Side-chain substitutions in a minibinder against a phenylalanyl-tRNA synthase alpha chain

The target, from the phenylalanyl-tRNA synthase alpha chain of Gammaproteobacteria, had the sequence: MLVLLLEEFLDKSKSEETMQHLKELADKAKSAINSIENNSLVALDEIRVEYFGKKGHFTQLMQELRNIAAEERPIVGAKINEVKQLVLEFLNTKKAEWEQAELNAKLEKERIDVTLPGKKIEKADYTQLP

The 73-residue minibinder began as: SEKKEEIAKELEELKKKAEEAIKSGGKGAEDVIAEFLDLFQIIIESDDDDDFQFFFDRVNNLLNFVFYHFFNQ

This is the structural model for those sequences.
């Protein structure tokens, strides 16, 4: 009786540790993304690799399912996947926003260059009649 | 390579098993998850990061399909 109760308690403790670890990873990932300066796409991709890559934190956490009782794996795995996808969606939203901002800034810079006085074609139109 | 082709075939077979388990109301879900974890380990141990990203996207789609349907049953 006591040995069986202790083993059940230890299994629940491992599941609870994994769920706590998941919460901590999600919070750290969002904080790291929010701390990026200058909307750096390079820094954002480094976070993607750190958390979602082959050796990434969420990948390692999914492998921890092997240490959890088989009956709890679907529940814990579903939660890991849900949180992982929410963080990935947040990251990808930031990526799209920063890529659009970079494109807009490039287009505005090119618009300014075209409007420089030394490049106005109006003067050249009179001199290039065929 | 032969290894990449074999992994891709195993992923498609696992997806079919997951679909059958969902249709049967979750019967065999633990076996599907056990097979997933074994295949996931093989993909993680791959030497090629480009191959990992390709299979990881497929694995994520399978995870969403399996865990969402089993958890919400």
């Amino acid at each position: 009786m006591l040995v069986l109760l202790l083993e059940e308690f230890l299994d629940k403790s491992k599941s609870e540790e994994t769920m706590q670890h998941l919460k901590e990873l999600a919070d750290k990932a969002k904080s790291a993304i929010n701390s990026i300066e200058n909307n750096s796409l390079v820094a954002l991709d480094e976070i993607r690799v750190e958390y979602f890559g082959k050796k990434g934190h969420f990948t390692q956490l999914m492998q921890e399912l092997r240490n959890i009782a088989a009956e709890e794996r679907p529940i814990v795995g579903a939660k890991i996947n849900e949180v992982k996808q929410l963080v990935l969606e947040f990251l990808n939203t930031k990526k799209a926003e920063w890529e659009q901002a970079e494109l807009n800034a490039k287009l505005e810079k090119e618009r300014i260059d075209v409007t420089l006085p030394g490049k106005k074609i109006e003067k050249a139109d009179y001199t290039q009649l065929p | 390579s032969e290894k990449k082709e074999e992994i891709a075939k195993e992923l498609e077979e696992l997806k079919k098993k997951a679909e059958e388990a969902i249709k049967s109301g979750g019967k065999g879900a633990e076996d599907v998850i056990a097979e997933f974890l074994d295949l996931f380990q093989i993909i993680i141990e791959s030497d090629d990061d480009d191959d990992f990203q390709f299979f990881f996207d497929r694995v994520n789609n399978l995870l969403n399909f399996v865990f969402y349907h089993f958890f919400n049953q």

The site was a mostly helical surface of the target, running from a loop at G53 and K54 through M62 and R66 to P74 and N81. The binder's second helix lay against target T59 to R66 and reached P74, the following loop met K54, and the third helix extended from that same lysine to G77, A78 and N81. All structures and verdicts on binding here were computed, not measured. Each design was made from, and compared with, the parent sequence, meaning the best one so far.

Design 1 substituted Q to G at position 41, in the second helix, where the glutamine only grazed target Q63 and R66. The modelled interaction was essentially unchanged, and the parent sequence was kept. Glycine remained at the margin of the same residues. The salt bridge from binder D38 to target R66 disappeared, suggesting that this pair was dispensable.

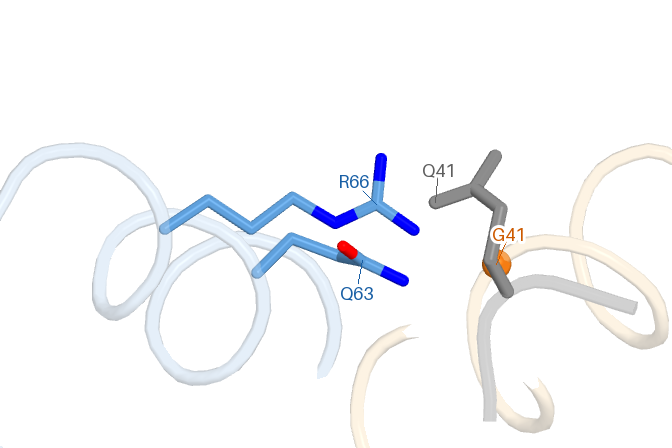
Q to G at binder position 41 near target Q63 and R66, with the old side chain gray, the new one orange and target residues blue. The close-ups each come from a single predicted structure, whose polar contacts are dashed; the text counts only contacts that most of the models share.

Design 2 changed E to D at position 30, also in the second helix, which had slight contact with target A70 and E71. Predicted binding stayed level, so the substitution was not retained. The aspartate packed against A70, while binder D49 lost its salt bridge to target K54. The shorter acid seemed to serve equally well at this edge of the site.

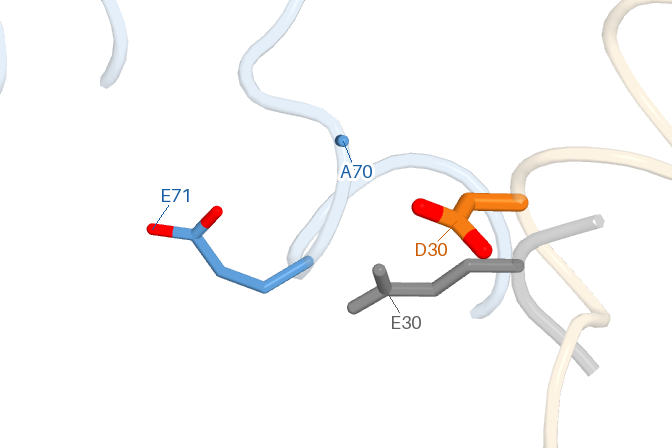
E to D at binder position 30, beside target A70 and E71.

In design 3, I to E at position 43 replaced an isoleucine that brushed target K54 from late in the second helix. The modelled interaction weakened and the design was set aside. No reliable pose emerged. An acid might have been expected to pair with the lysine, and the contacts did not explain the loss.

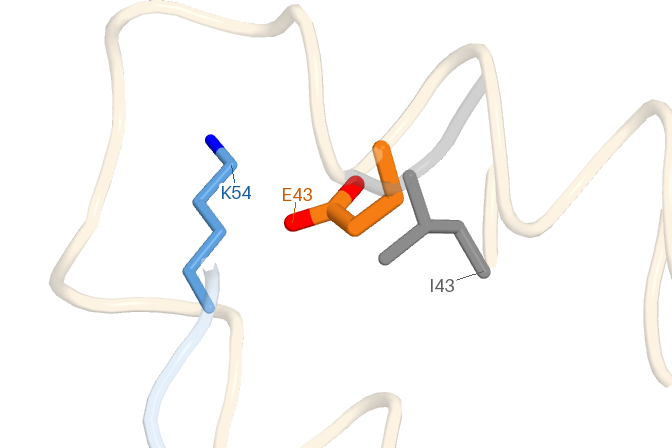
I to E at binder position 43, with target K54.

Design 4 combined L to Y at position 37, D to I at position 47 and F to Q at position 71. Binder L37, in the second helix, packed against target L65 and R66 and made a backbone hydrogen bond to R66. Binder D47 in the loop and F71 in the third helix only skimmed target K54 and A78, respectively. The modelled interaction became much weaker, and all three were dropped. The binder could not be placed with confidence. L37 had the most contacts to lose, but no single substitution could be blamed.

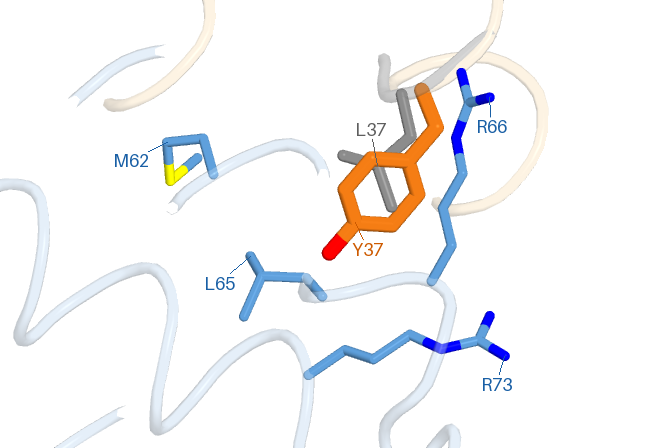
L to Y at binder position 37, among target M62, L65, R66 and R73.

Design 5 made D to M at position 49, a loop residue that formed a salt bridge with target K54. The result was a weaker modelled interaction, with no dependable pose, and the parent sequence stood. Losing the bridge was probably not the whole cause, since design 2 had lost it harmlessly. The loop itself may have preferred a small polar residue.

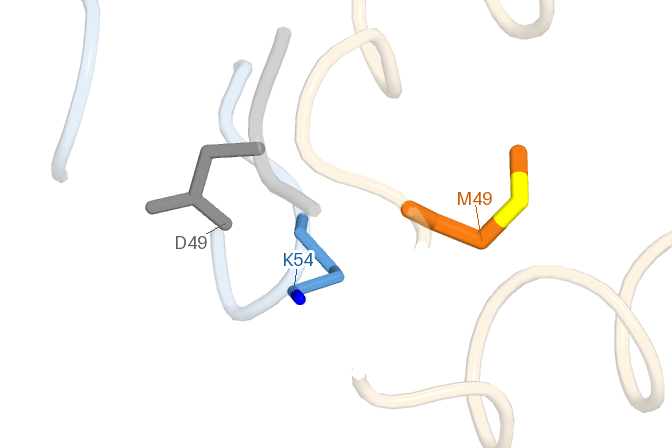
D to M at binder position 49 near target K54, with the variant laid onto the earlier design's pose.

Design 6 changed F to Y at position 71, whose ring had just reached target A78. This made no appreciable difference to the modelled interaction and was not kept. The tyrosine packed against target K79, and binder I33 gained target R73, while binder E30 came close to the like charge of target E71. The added hydroxyl appeared to be tolerated at the rim.

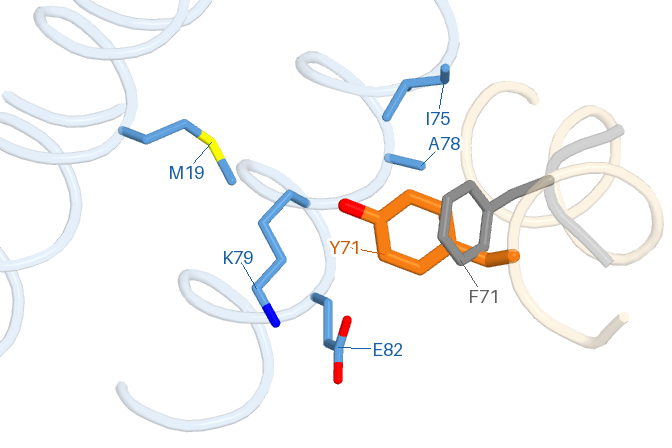
F to Y at binder position 71, with target M19, I75, A78, K79 and E82.

Design 7 introduced F to L at position 52, early in the third helix, where the ring packed against target G53 and K54. Predicted binding held steady and the parent sequence remained. Leucine made no consistent contact with the target. Binder L37 gained packing on target M62 and Q63, while binder F40 lost it there and on T59. The ring at position 52 seemed inessential.

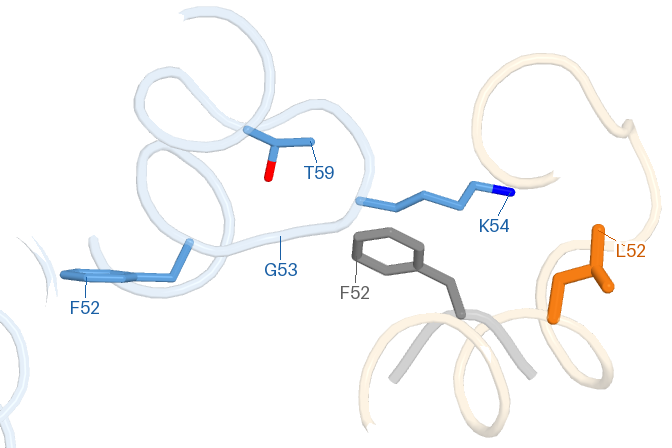
F to L at binder position 52, near the target's own F52, G53, K54 and T59.

Design 8 carried only L to R at position 37, the leucine that rested on target L65 and R66. The modelled interaction weakened sharply and the substitution was rejected. There was no trustworthy pose. Arginine would have put a positive charge beside R66 and into a hydrophobic contact, and it probably suited neither.

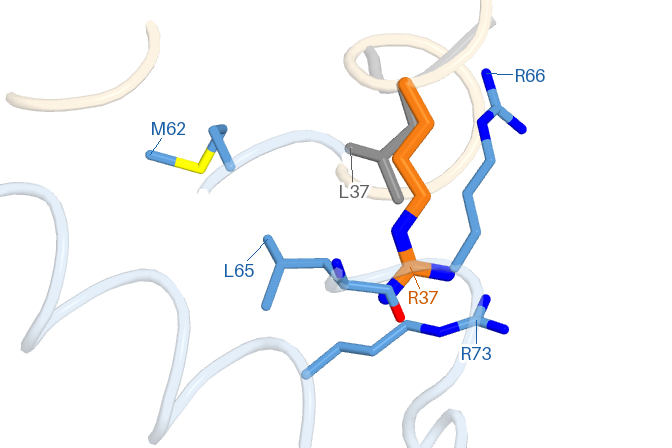
L to R at binder position 37 among target M62, L65, R66 and R73, with the variant laid onto the earlier design's pose.

Design 9 substituted F to E at position 36, a second-helix residue in marginal contact with target M62. A weaker modelled interaction followed, without a reliable pose, and phenylalanine was kept. So slight a contact hardly explained the result, although the ring may have supported the binder's own fold in a way that a charged side chain could not.

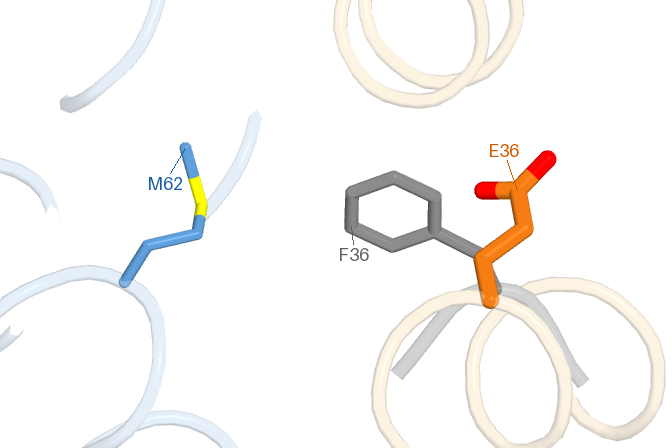
F to E at binder position 36, next to target M62.

Design 10 joined L to Q at position 37, N to L at position 64 and F to L at position 67. Binder L37 lay on target L65 and R66. In the third helix, N64 hydrogen-bonded to target N81, and F67 covered target P74, G77 and A78. The modelled interaction was far weaker, and none was carried forward. No convincing pose was found. The effects could not be separated, though every replacement of L37 had now coincided with a large loss.

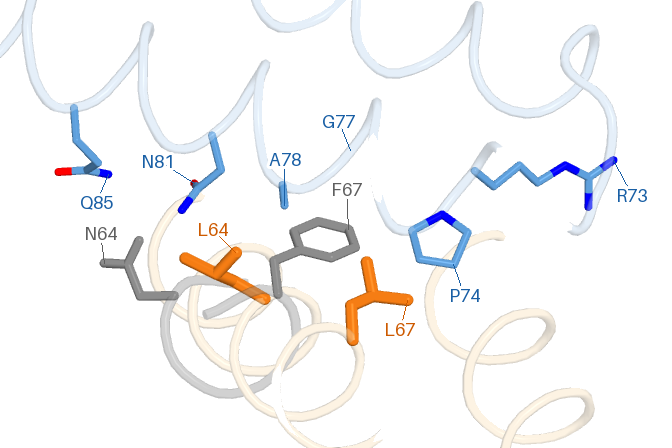
F to L at binder position 67 and N to L at position 64, with target R73, P74, G77, A78, N81 and Q85.

Design 11 changed D to W at position 38, the second-helix partner in the salt bridge with target R66. This weakened the modelled interaction, left the pose uncertain and was discarded. Because design 1 had done without the bridge, the bulk or hydrophobicity of tryptophan may have mattered more than the lost pairing.

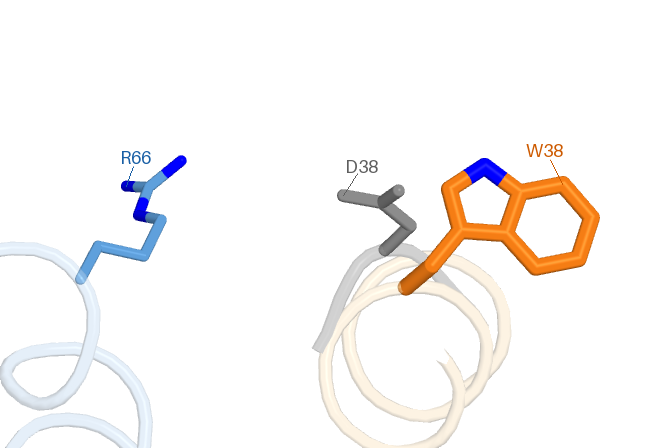
D to W at binder position 38, with target R66.

Design 12 made E to R at position 30, on the fringe of target A70 and E71. The modelled interaction grew weaker, so glutamate stayed. No firm pose was available to explain this. Attraction to E71 might have been expected, but the nearby target R73 or the site's generally basic character may have counted against arginine.

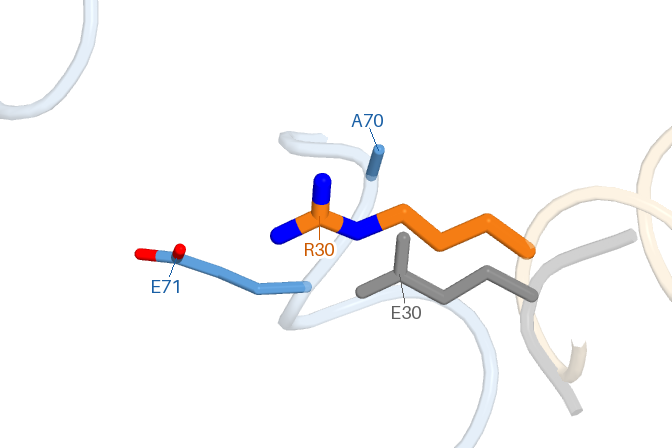
E to R at binder position 30, beside target A70 and E71.

Design 13 substituted I to A at position 43, which lightly touched target K54. The modelled interaction was about as strong as before, and the parent sequence was retained. Alanine had no lasting target contact, though binder F52 gained packing on target T59, binder F56 on target K84, and binder N60 a hydrogen bond to target Q85. The bulk of isoleucine was apparently unnecessary.

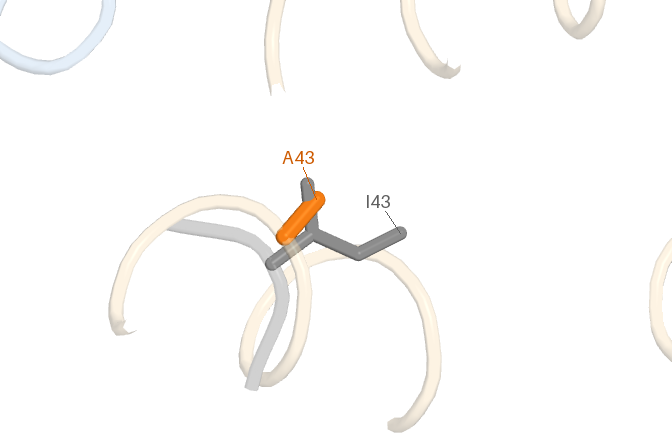
I to A at binder position 43, with no target residue close enough to be drawn.

Design 14 changed the same isoleucine beside target K54, with I to L at position 43. Predicted binding neither rose nor fell appreciably, and leucine was not adopted. It grazed K54 as isoleucine had, and binder I33 gained target R73. The three variants together suggested that charge mattered more than size here.

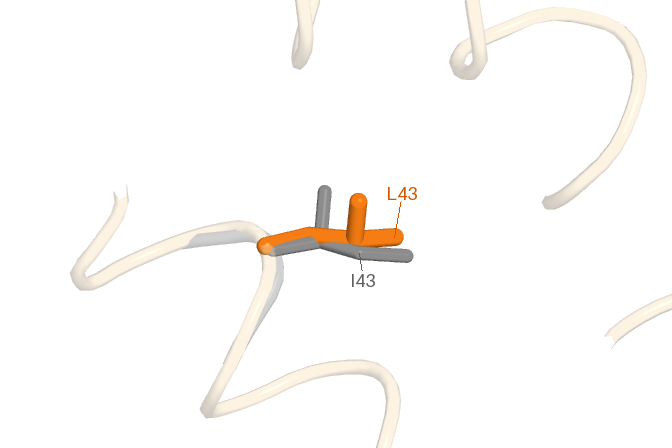
I to L at binder position 43, with no target residue within drawing range.

Design 15 made F to M at position 52, replacing the ring that lay on target G53 and K54. The modelled interaction became stronger, and this design became the parent sequence. Methionine itself scarcely met K54, but that lysine gained a backbone hydrogen bond with binder I43 and exchanged its salt bridge from binder D49 to D48. Binder L37 added target M62, and binder F40 lost target Q63. Since leucine had brought no gain, the flexible, unbranched methionine may have been what let the loop settle around K54.

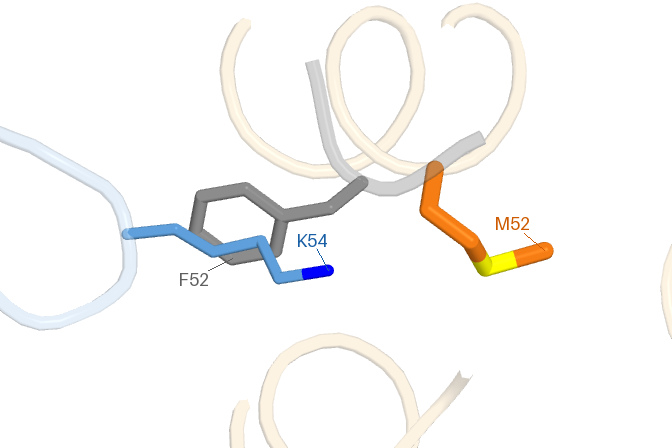
F to M at binder position 52 near target K54, with the old binder laid onto the new pose.

Design 16 changed A to S at position 29, a second-helix residue with no regular target contact. The modelled interaction was little altered, and the parent sequence with M52 remained. Serine just reached target P74, probably too lightly to matter.

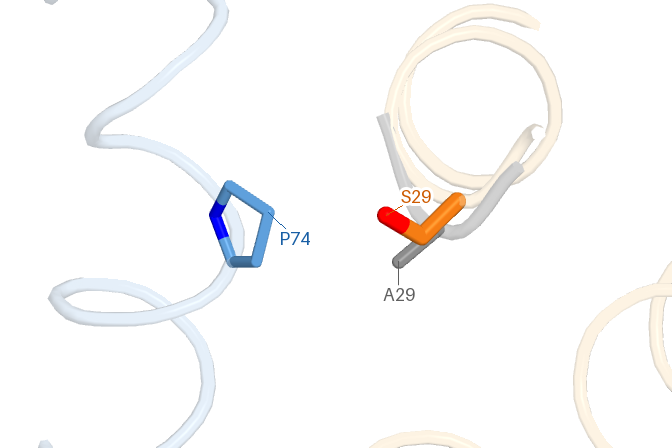
A to S at binder position 29, near target P74.

Design 17 introduced F to Q at position 40, in the second helix, where the ring packed against target T59 and M62. It strengthened the modelled interaction and was carried forward alongside M52. The glutamine hydrogen-bonded to target Q63, which also gained a backbone hydrogen bond with binder L37, while binder L63 lost its packing on target M62. An amide probably matched the polar T59 and Q63 better than a ring did.

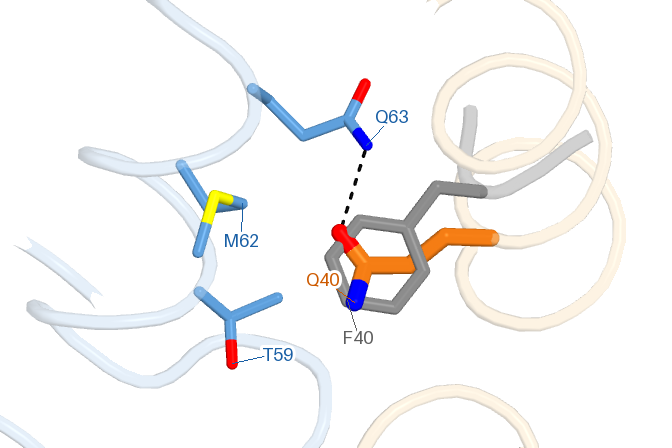
F to Q at binder position 40, with target T59, M62 and Q63.

Design 18 made three substitutions in the third helix: F to H at position 56, D to Y at position 57 and F to L at position 67. Binder F56 packed against target G53, K54 and T59, and D57 had no stable contact. Binder F67 by then touched target M62, P74, G77, A78 and N81. The modelled interaction was stronger, and all three entered the parent sequence. Histidine kept the ring's packing and added hydrogen bonds to the backbone of target F52 and G53, tyrosine hydrogen-bonded to target R48, and leucine packed against target M62, L65 and G77. The salt bridge from binder D48 to target K54 was lost. The new hydrogen bonds plausibly helped, but no substitution could be credited alone. L67 had also been in design 10, which suggested that its companions there had caused that loss.

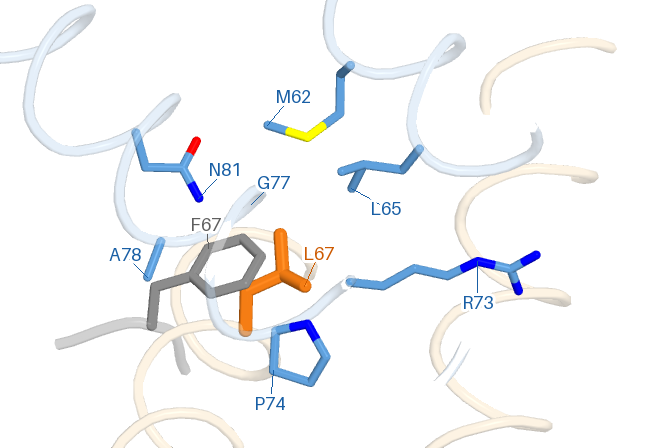
F to L at binder position 67, among target M62, L65, R73, P74, G77, A78 and N81.

Design 18 was the best overall, with a confidently predicted interface and a far stronger modelled interaction than at the start. It carried Q40, M52, H56, Y57 and L67: SEKKEEIAKELEELKKKAEEAIKSGGKGAEDVIAEFLDLQQIIIESDDDDDMQFFHYRVNNLLNFVLYHFFNQ

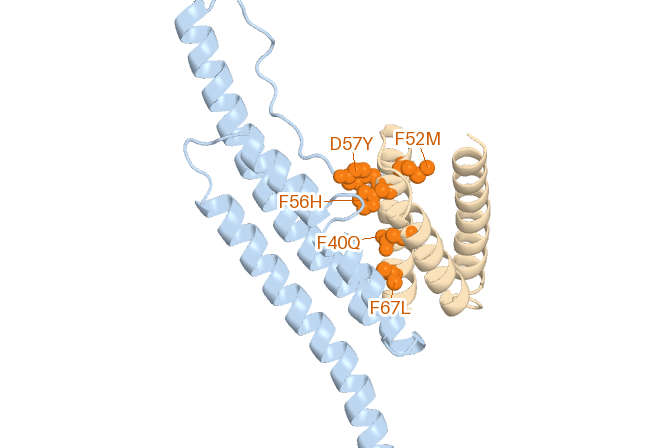
The final complex, with the target pale blue, the binder pale orange and side chains that differ from the start as orange spheres.

The predictions favored a hydrophobic center with polar partners beside it. At the center, binder L37 lay on target M62, L65 and R66, supported by binder L63 and L67, with binder I33, F70 and F71 around target P74. On the polar side, they favored glutamine at position 40 facing target Q63, methionine at 52, and backbone hydrogen bonds from binder positions 43, 44 and 46 to target K54. Rings able to hydrogen-bond at 56 and 57 were favored as part of a group with L67. Binder N64 kept its bond to target N81, though it was never varied alone.

Individual salt bridges appeared expendable, and conservative substitutions at the rim made little difference. The predictions argued most strongly against replacing binder L37, with arginine the one case tested alone. They also disfavored glutamate at positions 36 and 43, arginine at 30, tryptophan at 38 and methionine at 49.